# Shaping a nanobody against the β-sheet face of PaaI

An exposed β-sheet poses an awkward chemical problem: its small hydrophobic side chains lie among charged and polar groups, and a binder must cover the former without depriving the latter of water or partners. The site here was such a face, with its adjoining loops, on the bacterial hydroxyphenylacetyl-CoA thioesterase PaaI.

Target sequence: MQQQAEKVVKTMLEKDAYSRWLGIELVKIAPGTAVVRMKVRGEMLNGFGVCHGGITYALADSAFAFAANTQGRISMSIQNSISYTRQVQLDDLLTASAVESSPGDKIAVYDVIVTNQRNEEVALFRGTVYRTSKELIAHA

Starting nanobody: QVQLQESGGGLVQPGGSLRLSCAASGDISRALGMGWYRQSPGKQRELVATILNGDITNHVYSVKGRFTISRENAKNAWYLQMNSLKPEDTGVYYCHARINIDRSSWGQGTQVTVSS

All structures and effects on binding were computed, and none was measured at the bench. Numbering is sequential along each chain and follows no antibody scheme. Every substitution was in the nanobody, and each variant was built on the running best and compared with it.

## 1. Positions 58 and 101

Changing asparagine 58 to leucine and isoleucine 101 to aspartate was predicted to weaken binding greatly. Asn58 had rested against target Asn119, and Ile101, in CDR3, against target Asp111, Leu124, Phe125 and Arg126. The variant could not be placed reliably. A carboxylate beside Asp111 plausibly caused repulsion, although Leu58 may have contributed.

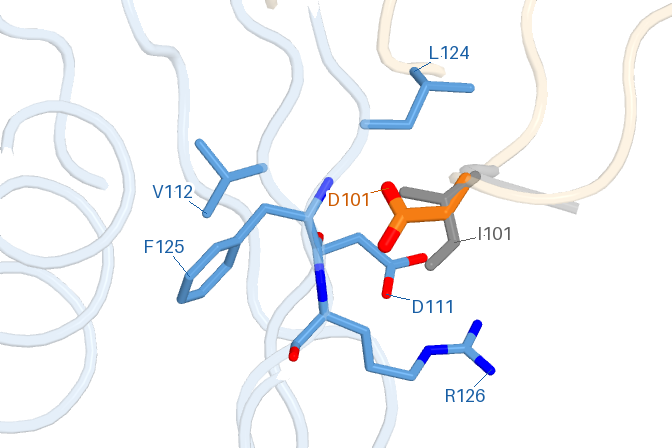
Isoleucine 101 to aspartate, overlaid on the earlier pose near target Asp111, Leu124 and Arg126, with the old side chain gray, the new orange and target residues blue. The close-ups each come from a single predicted structure, whose polar contacts are dashed; the description keeps to bonds found in a majority of the models.

## 2. Positions 58 and 101

With asparagine 58 to serine and isoleucine 101 to valine, predicted affinity was higher, and both were kept. Ser58 added a hydrogen bond to target Asn119. Val101 lost target Phe125 but retained its other neighbours and gained a backbone hydrogen bond to Asp111, perhaps because a smaller hydrophobe let the loop settle closer.

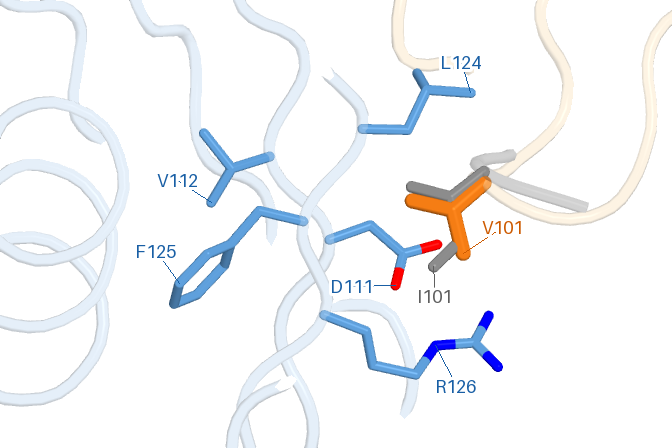
Isoleucine 101 to valine, with target Asp111, Leu124, Phe125 and Arg126.

## 3. Positions 30 and 54

Arginine 30 to proline with glycine 54 to asparagine ranked far lower. Arg30 had only grazed the target around Glu100, while Gly54 had made a backbone hydrogen bond to target Lys28. No dependable complex emerged. Either adding proline or removing glycine could have restricted a loop's conformation.

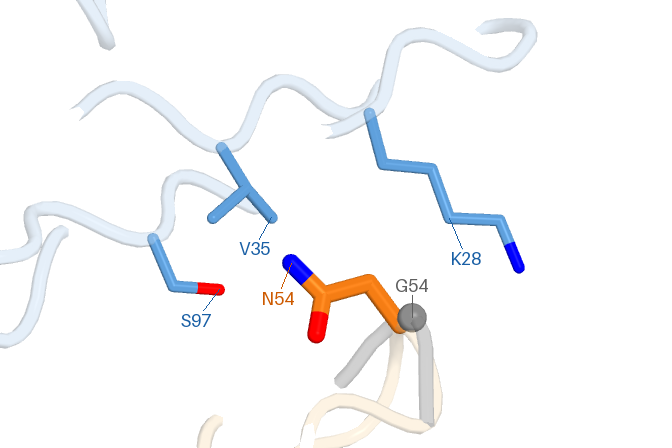
Glycine 54 to asparagine, overlaid on the earlier pose near target Lys28, Val35 and Ser97.

## 4. Positions 50 and 59

The variant with threonine 50 to isoleucine and histidine 59 to phenylalanine was predicted to bind worse. Ile50 still touched target Asn119 but lacked the hydroxyl for threonine's hydrogen bond. Position 59 stayed peripheral, making that lost bond the likelier cause.

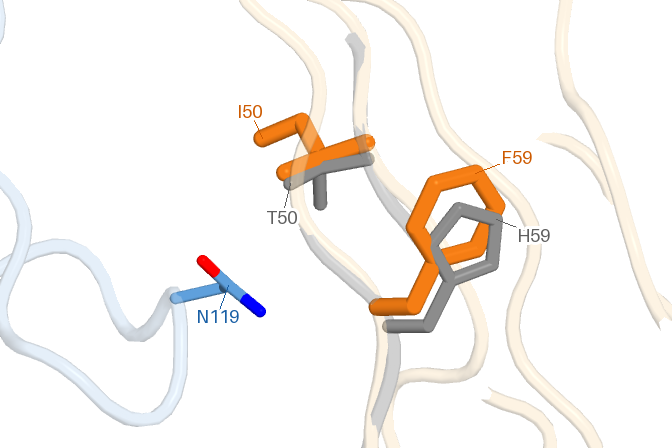
Threonine 50 to isoleucine and histidine 59 to phenylalanine, with target Asn119.

## 5. Positions 54 and 58

Glycine 54 to leucine and serine 58 to tyrosine were together predicted to strengthen binding, giving a new running best. Leu54 preserved the backbone bond to target Lys28 and nestled against Lys28, Ile29, Ala30 and Thr33. Tyr58 gave up serine's hydrogen bond but covered target Arg118 as well as Asn119. Either broader contact could account for the gain.

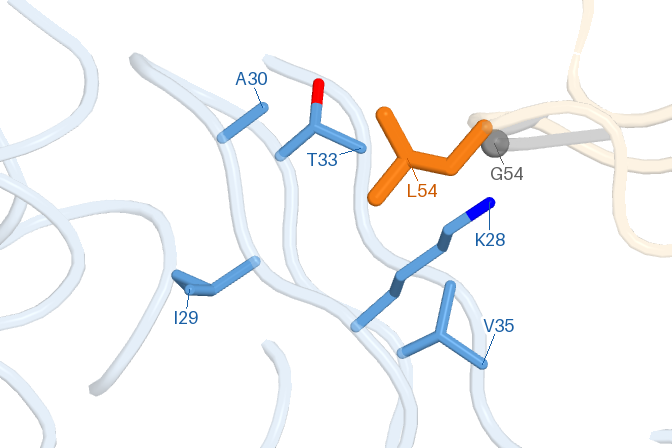
Glycine 54 to leucine, with target Lys28, Ile29, Ala30 and Thr33.

## 6. Positions 52 and 54

Leucine 52 to methionine with leucine 54 to alanine ranked about level and was not adopted. Ala54 touched only target Lys28, whereas Met52 leaned on target Ile113 and Asn119, engaging more than leucine had. Nearby, binder Ile56 exchanged its contact with target Val35 for a backbone bond to Asn119. Gains and losses may have cancelled.

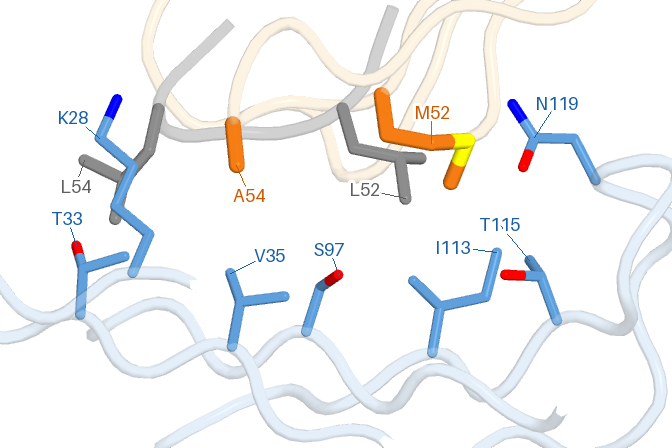
Leucine 54 to alanine and leucine 52 to methionine, with target Lys28, Ile113 and Asn119.

## 7. Positions 54 and 100

Predicted affinity was far lower with leucine 54 to asparagine and asparagine 100 to tyrosine. Leu54 had covered the patch around target Ile29, while Asn100 had merely brushed target Asp111 and Arg126. Without a trustworthy pose, the cause remained uncertain. Asn54 had now appeared in two large losses, though never alone.

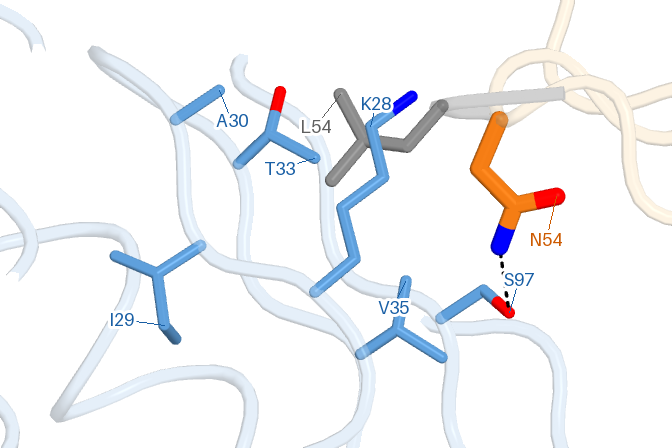
Leucine 54 to asparagine, with target Lys28, Ile29, Ala30 and Thr33.

## 8. Positions 52 and 54

Leucine 52 to serine with leucine 54 to alanine ranked lower. Ala54 held on to target Lys28 alone, and Ser52 found no lasting partner. This differed from variant 6 only at position 52, suggesting that methionine's reach had offset the loss of Leu54 in a way serine could not.

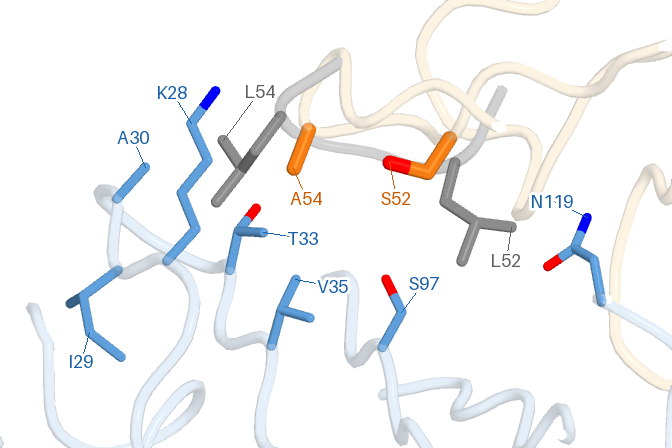
Leucine 54 to alanine and leucine 52 to serine, with target Lys28, Ser97 and Asn119.

## 9. Positions 56 and 102

Changing isoleucine 56 to tryptophan and aspartate 102 to glutamine was predicted to weaken binding. The bulky indole lay against target Val27 and Thr95 instead of Lys28 and Val35. Neutral Gln102 lost the salt bridge to target Arg126, and binder Val101 lost its backbone bond to Asp111. Either substitution could have been costly.

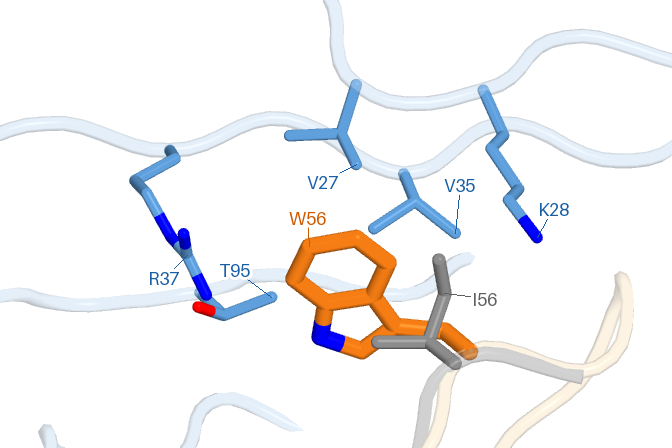
Isoleucine 56 to tryptophan, with target Val27, Lys28, Val35 and Thr95.

## 10. Position 52

Leucine 52 to arginine, on its own, gave higher predicted affinity and was carried forward. Leucine had skimmed target Ser97, Thr115 and Asn119; arginine hydrogen-bonded to Asn119. Binder Asn53 also gained bonds to target Thr33 and the Ala98 backbone, although Leu54 slipped off target Ala30. A long side chain with a polar tip apparently suited this polar patch.

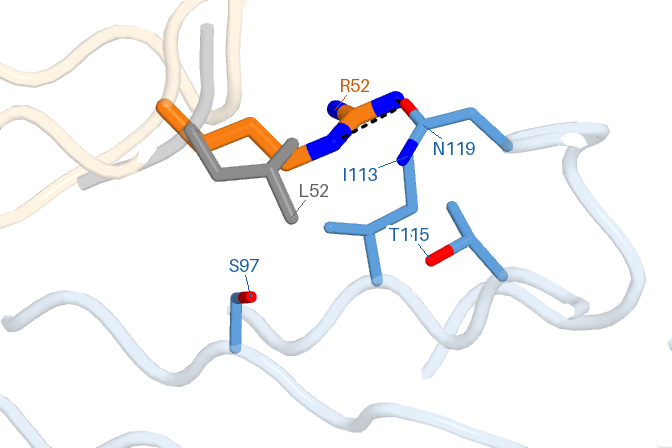
Leucine 52 to arginine, with target Ser97, Thr115 and Asn119.

## 11. Positions 32 and 56

The variant combining leucine 32 to phenylalanine with isoleucine 56 to tryptophan was predicted to bind much worse. Phe32 retained target Val99, Asp111, Val112 and Ile113 and added Ser97, while Trp56 left Lys28 and Val35 for Val27. Binder Arg52 gained hydrogen bonds, but binder Thr50, Arg98 and Val101 lost packing against Asn119, Leu124 and Arg126, respectively. The added bulk may have shifted the nanobody on the sheet.

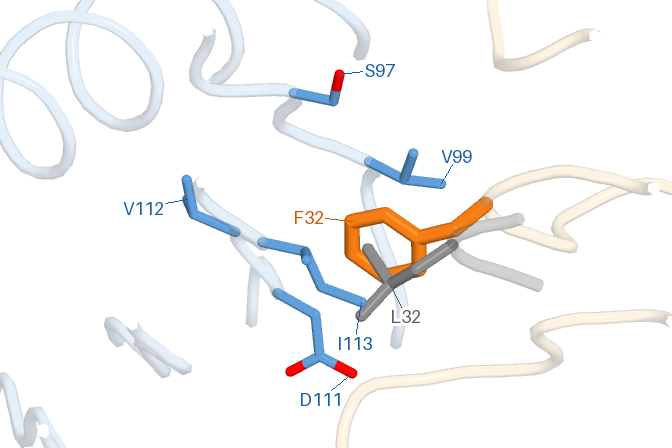
Leucine 32 to phenylalanine, with target Ser97, Val99, Asp111 and Ile113.

## 12. Position 56

Isoleucine 56 to valine left predicted affinity essentially unchanged, so isoleucine stayed. Valine kept target Lys28 but no longer reached Val35, while binder Asn53 gained a bond to the backbone of target Ala34. The extra methyl group seemed to matter little.

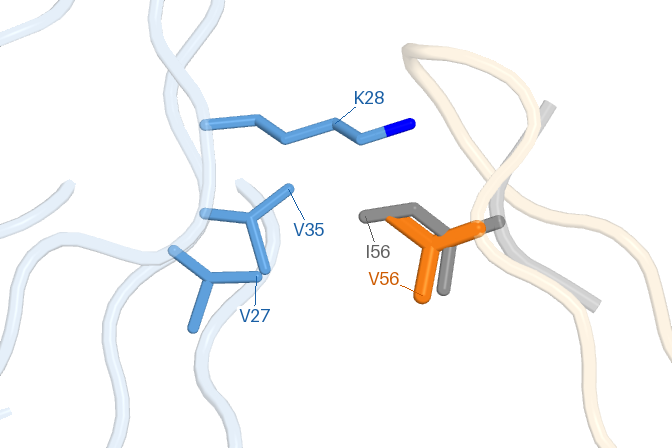
Isoleucine 56 to valine, with target Val27, Lys28 and Val35.

## 13. Positions 52 and 58

Arginine 52 to tyrosine with tyrosine 58 to histidine ranked lower. Tyr52 touched target Thr115 without arginine's bond to Asn119. His58 bonded to Asn119 but left target Arg118, and binder Thr50 lost its packing against Asn119. The replacement hydrogen bond apparently did not repay these losses.

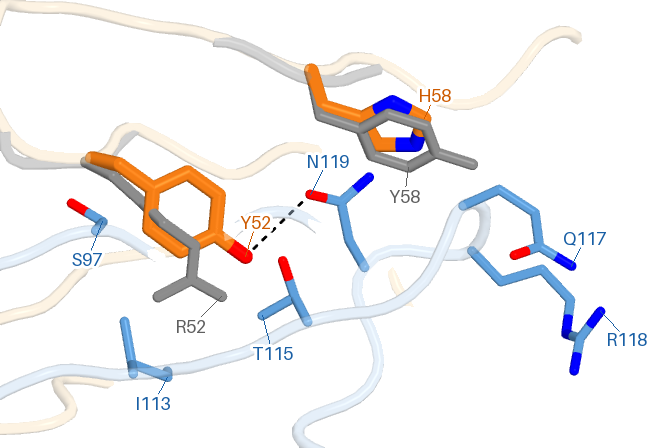
Arginine 52 to tyrosine and tyrosine 58 to histidine, with target Thr115, Arg118 and Asn119.

## 14. Positions 31 and 53

With alanine 31 to serine and asparagine 53 to alanine, the nanobody was predicted to bind better and became the running best. Position 31 still hardly reached target Val99. Ala53 surrendered the bonds to target Thr33 and Ala98, while binder Leu54 regained target Ala30. The contacts do not readily explain the gain; perhaps a smaller neighbour let Leu54 seat better.

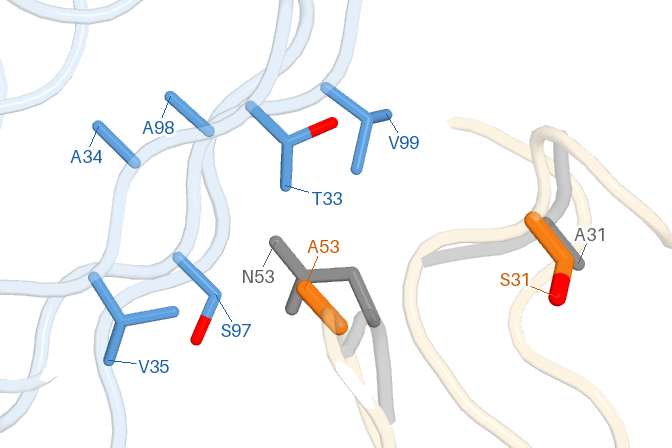
Asparagine 53 to alanine and alanine 31 to serine, with target Thr33, Ala98 and Val99.

## 15. Position 58

Tyrosine 58 to phenylalanine ranked about the same, and tyrosine was retained. Both rings lay against target Arg118 and Asn119, implying that the hydroxyl contributed little.

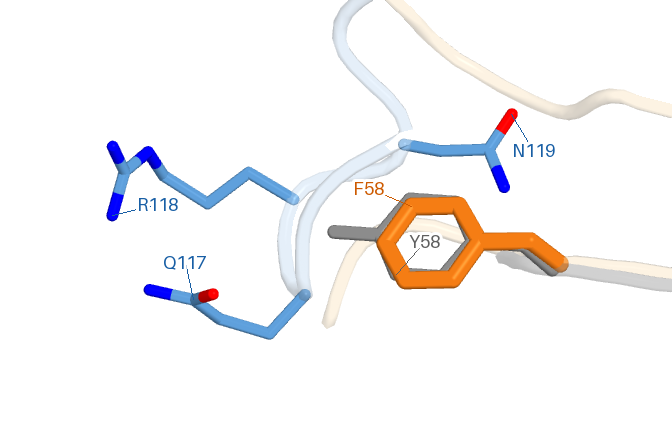
Tyrosine 58 to phenylalanine, with target Gln117, Arg118 and Asn119.

## 16. Positions 30 and 32

Predicted affinity was lower after changing arginine 30 to lysine and leucine 32 to arginine. By now Arg30 formed a salt bridge with target Glu100, bonded to its backbone and touched Pro103; lysine sustained none of this. Arg32 gained a salt bridge to target Asp111 but lost Val112. Losing the guanidinium at 30, or partly burying one beside target Ile113, may have outweighed the new ion pair.

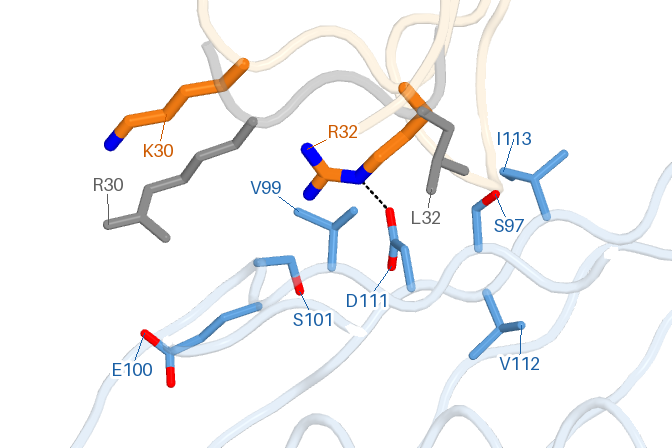
Leucine 32 to arginine and arginine 30 to lysine, with target Glu100, Asp111 and Ile113.

## 17. Position 56

Isoleucine 56 to valine, now alongside Ser31 and Ala53, made no appreciable difference to predicted binding and was not kept. Contact moved from target Val35 to Lys28, apparently an even exchange.

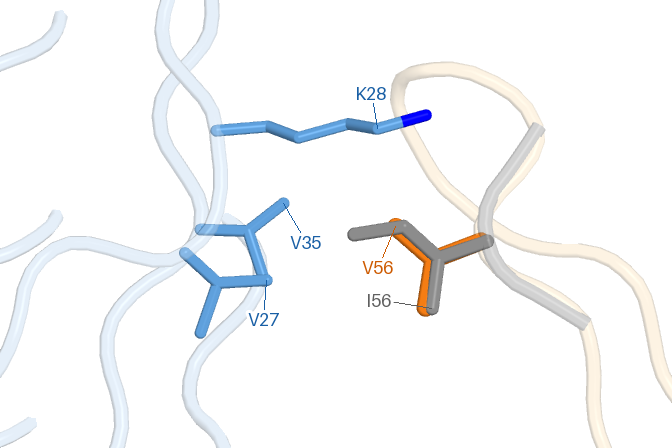
Isoleucine 56 to valine, beside target Val27, Lys28 and Val35.

## 18. Positions 56 and 58

Isoleucine 56 to leucine with tyrosine 58 to arginine was predicted to weaken binding. Leu56 kept target Val35 and added Lys28. Arg58 lost the ring's contacts with target Arg118 and Asn119 and approached target Arg37, so lost packing and charge repulsion seemed the likelier explanation.

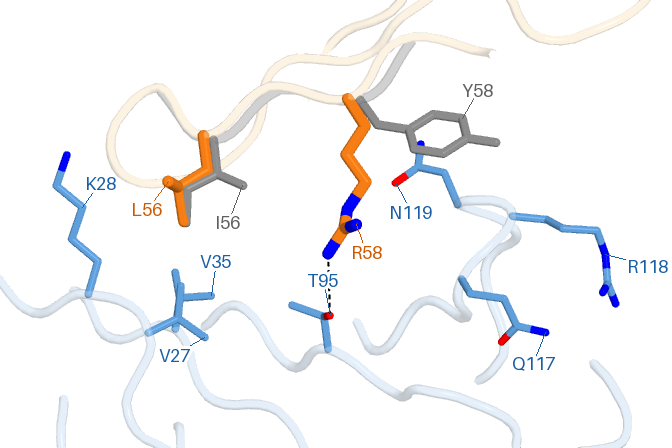
Isoleucine 56 to leucine and tyrosine 58 to arginine, with target Lys28, Val35, Arg118 and Asn119.

## What this face of PaaI wants

The overall best was variant 14, which ranked far higher than the start and had a confidently modelled interface. Its new residues were Ser31, Arg52, Ala53, Leu54, Tyr58 and Val101.

Final nanobody: QVQLQESGGGLVQPGGSLRLSCAASGDISRSLGMGWYRQSPGKQRELVATIRALDITYHVYSVKGRFTISRENAKNAWYLQMNSLKPEDTGVYYCHARINVDRSSWGQGTQVTVSS

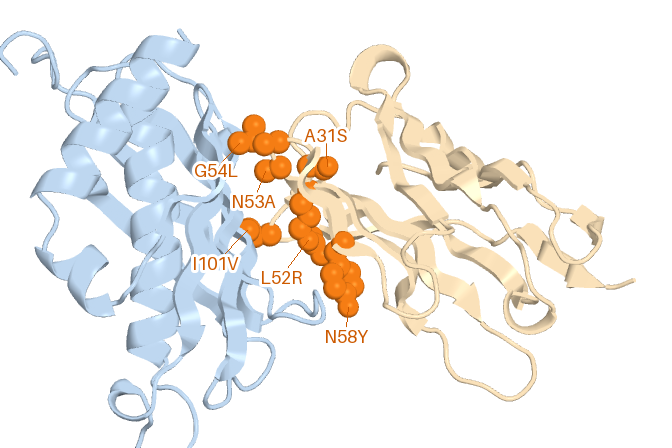
The final complex, with the target pale blue, the nanobody pale orange and side chains differing from the start as orange spheres.

The predictions favored a CDR2 that surrounded target Asn119 with hydrogen-bonding Thr50 and Arg52 and a tyrosine or phenylalanine ring at 58. Leucine at 54 covered the strand around target Ile29, beside a small residue at 53, and either isoleucine or valine served at 56.

Elsewhere, they favored modest aliphatic side chains, binder Leu32 and Val101, against the sheet around target Asp111. Three salt bridges flanked these, joining binder Arg30, Arg98 and Asp102 to target Glu100, Glu121 and Arg126, respectively, although Arg98 was never varied.

The warnings all came from paired substitutions and are therefore tentative. The predictions disfavored large aromatics at 32 and 56, asparagine at 54, loss of the polar contacts at 30, 50 and 102, and charges at 58 or 101 that faced like charges on the target.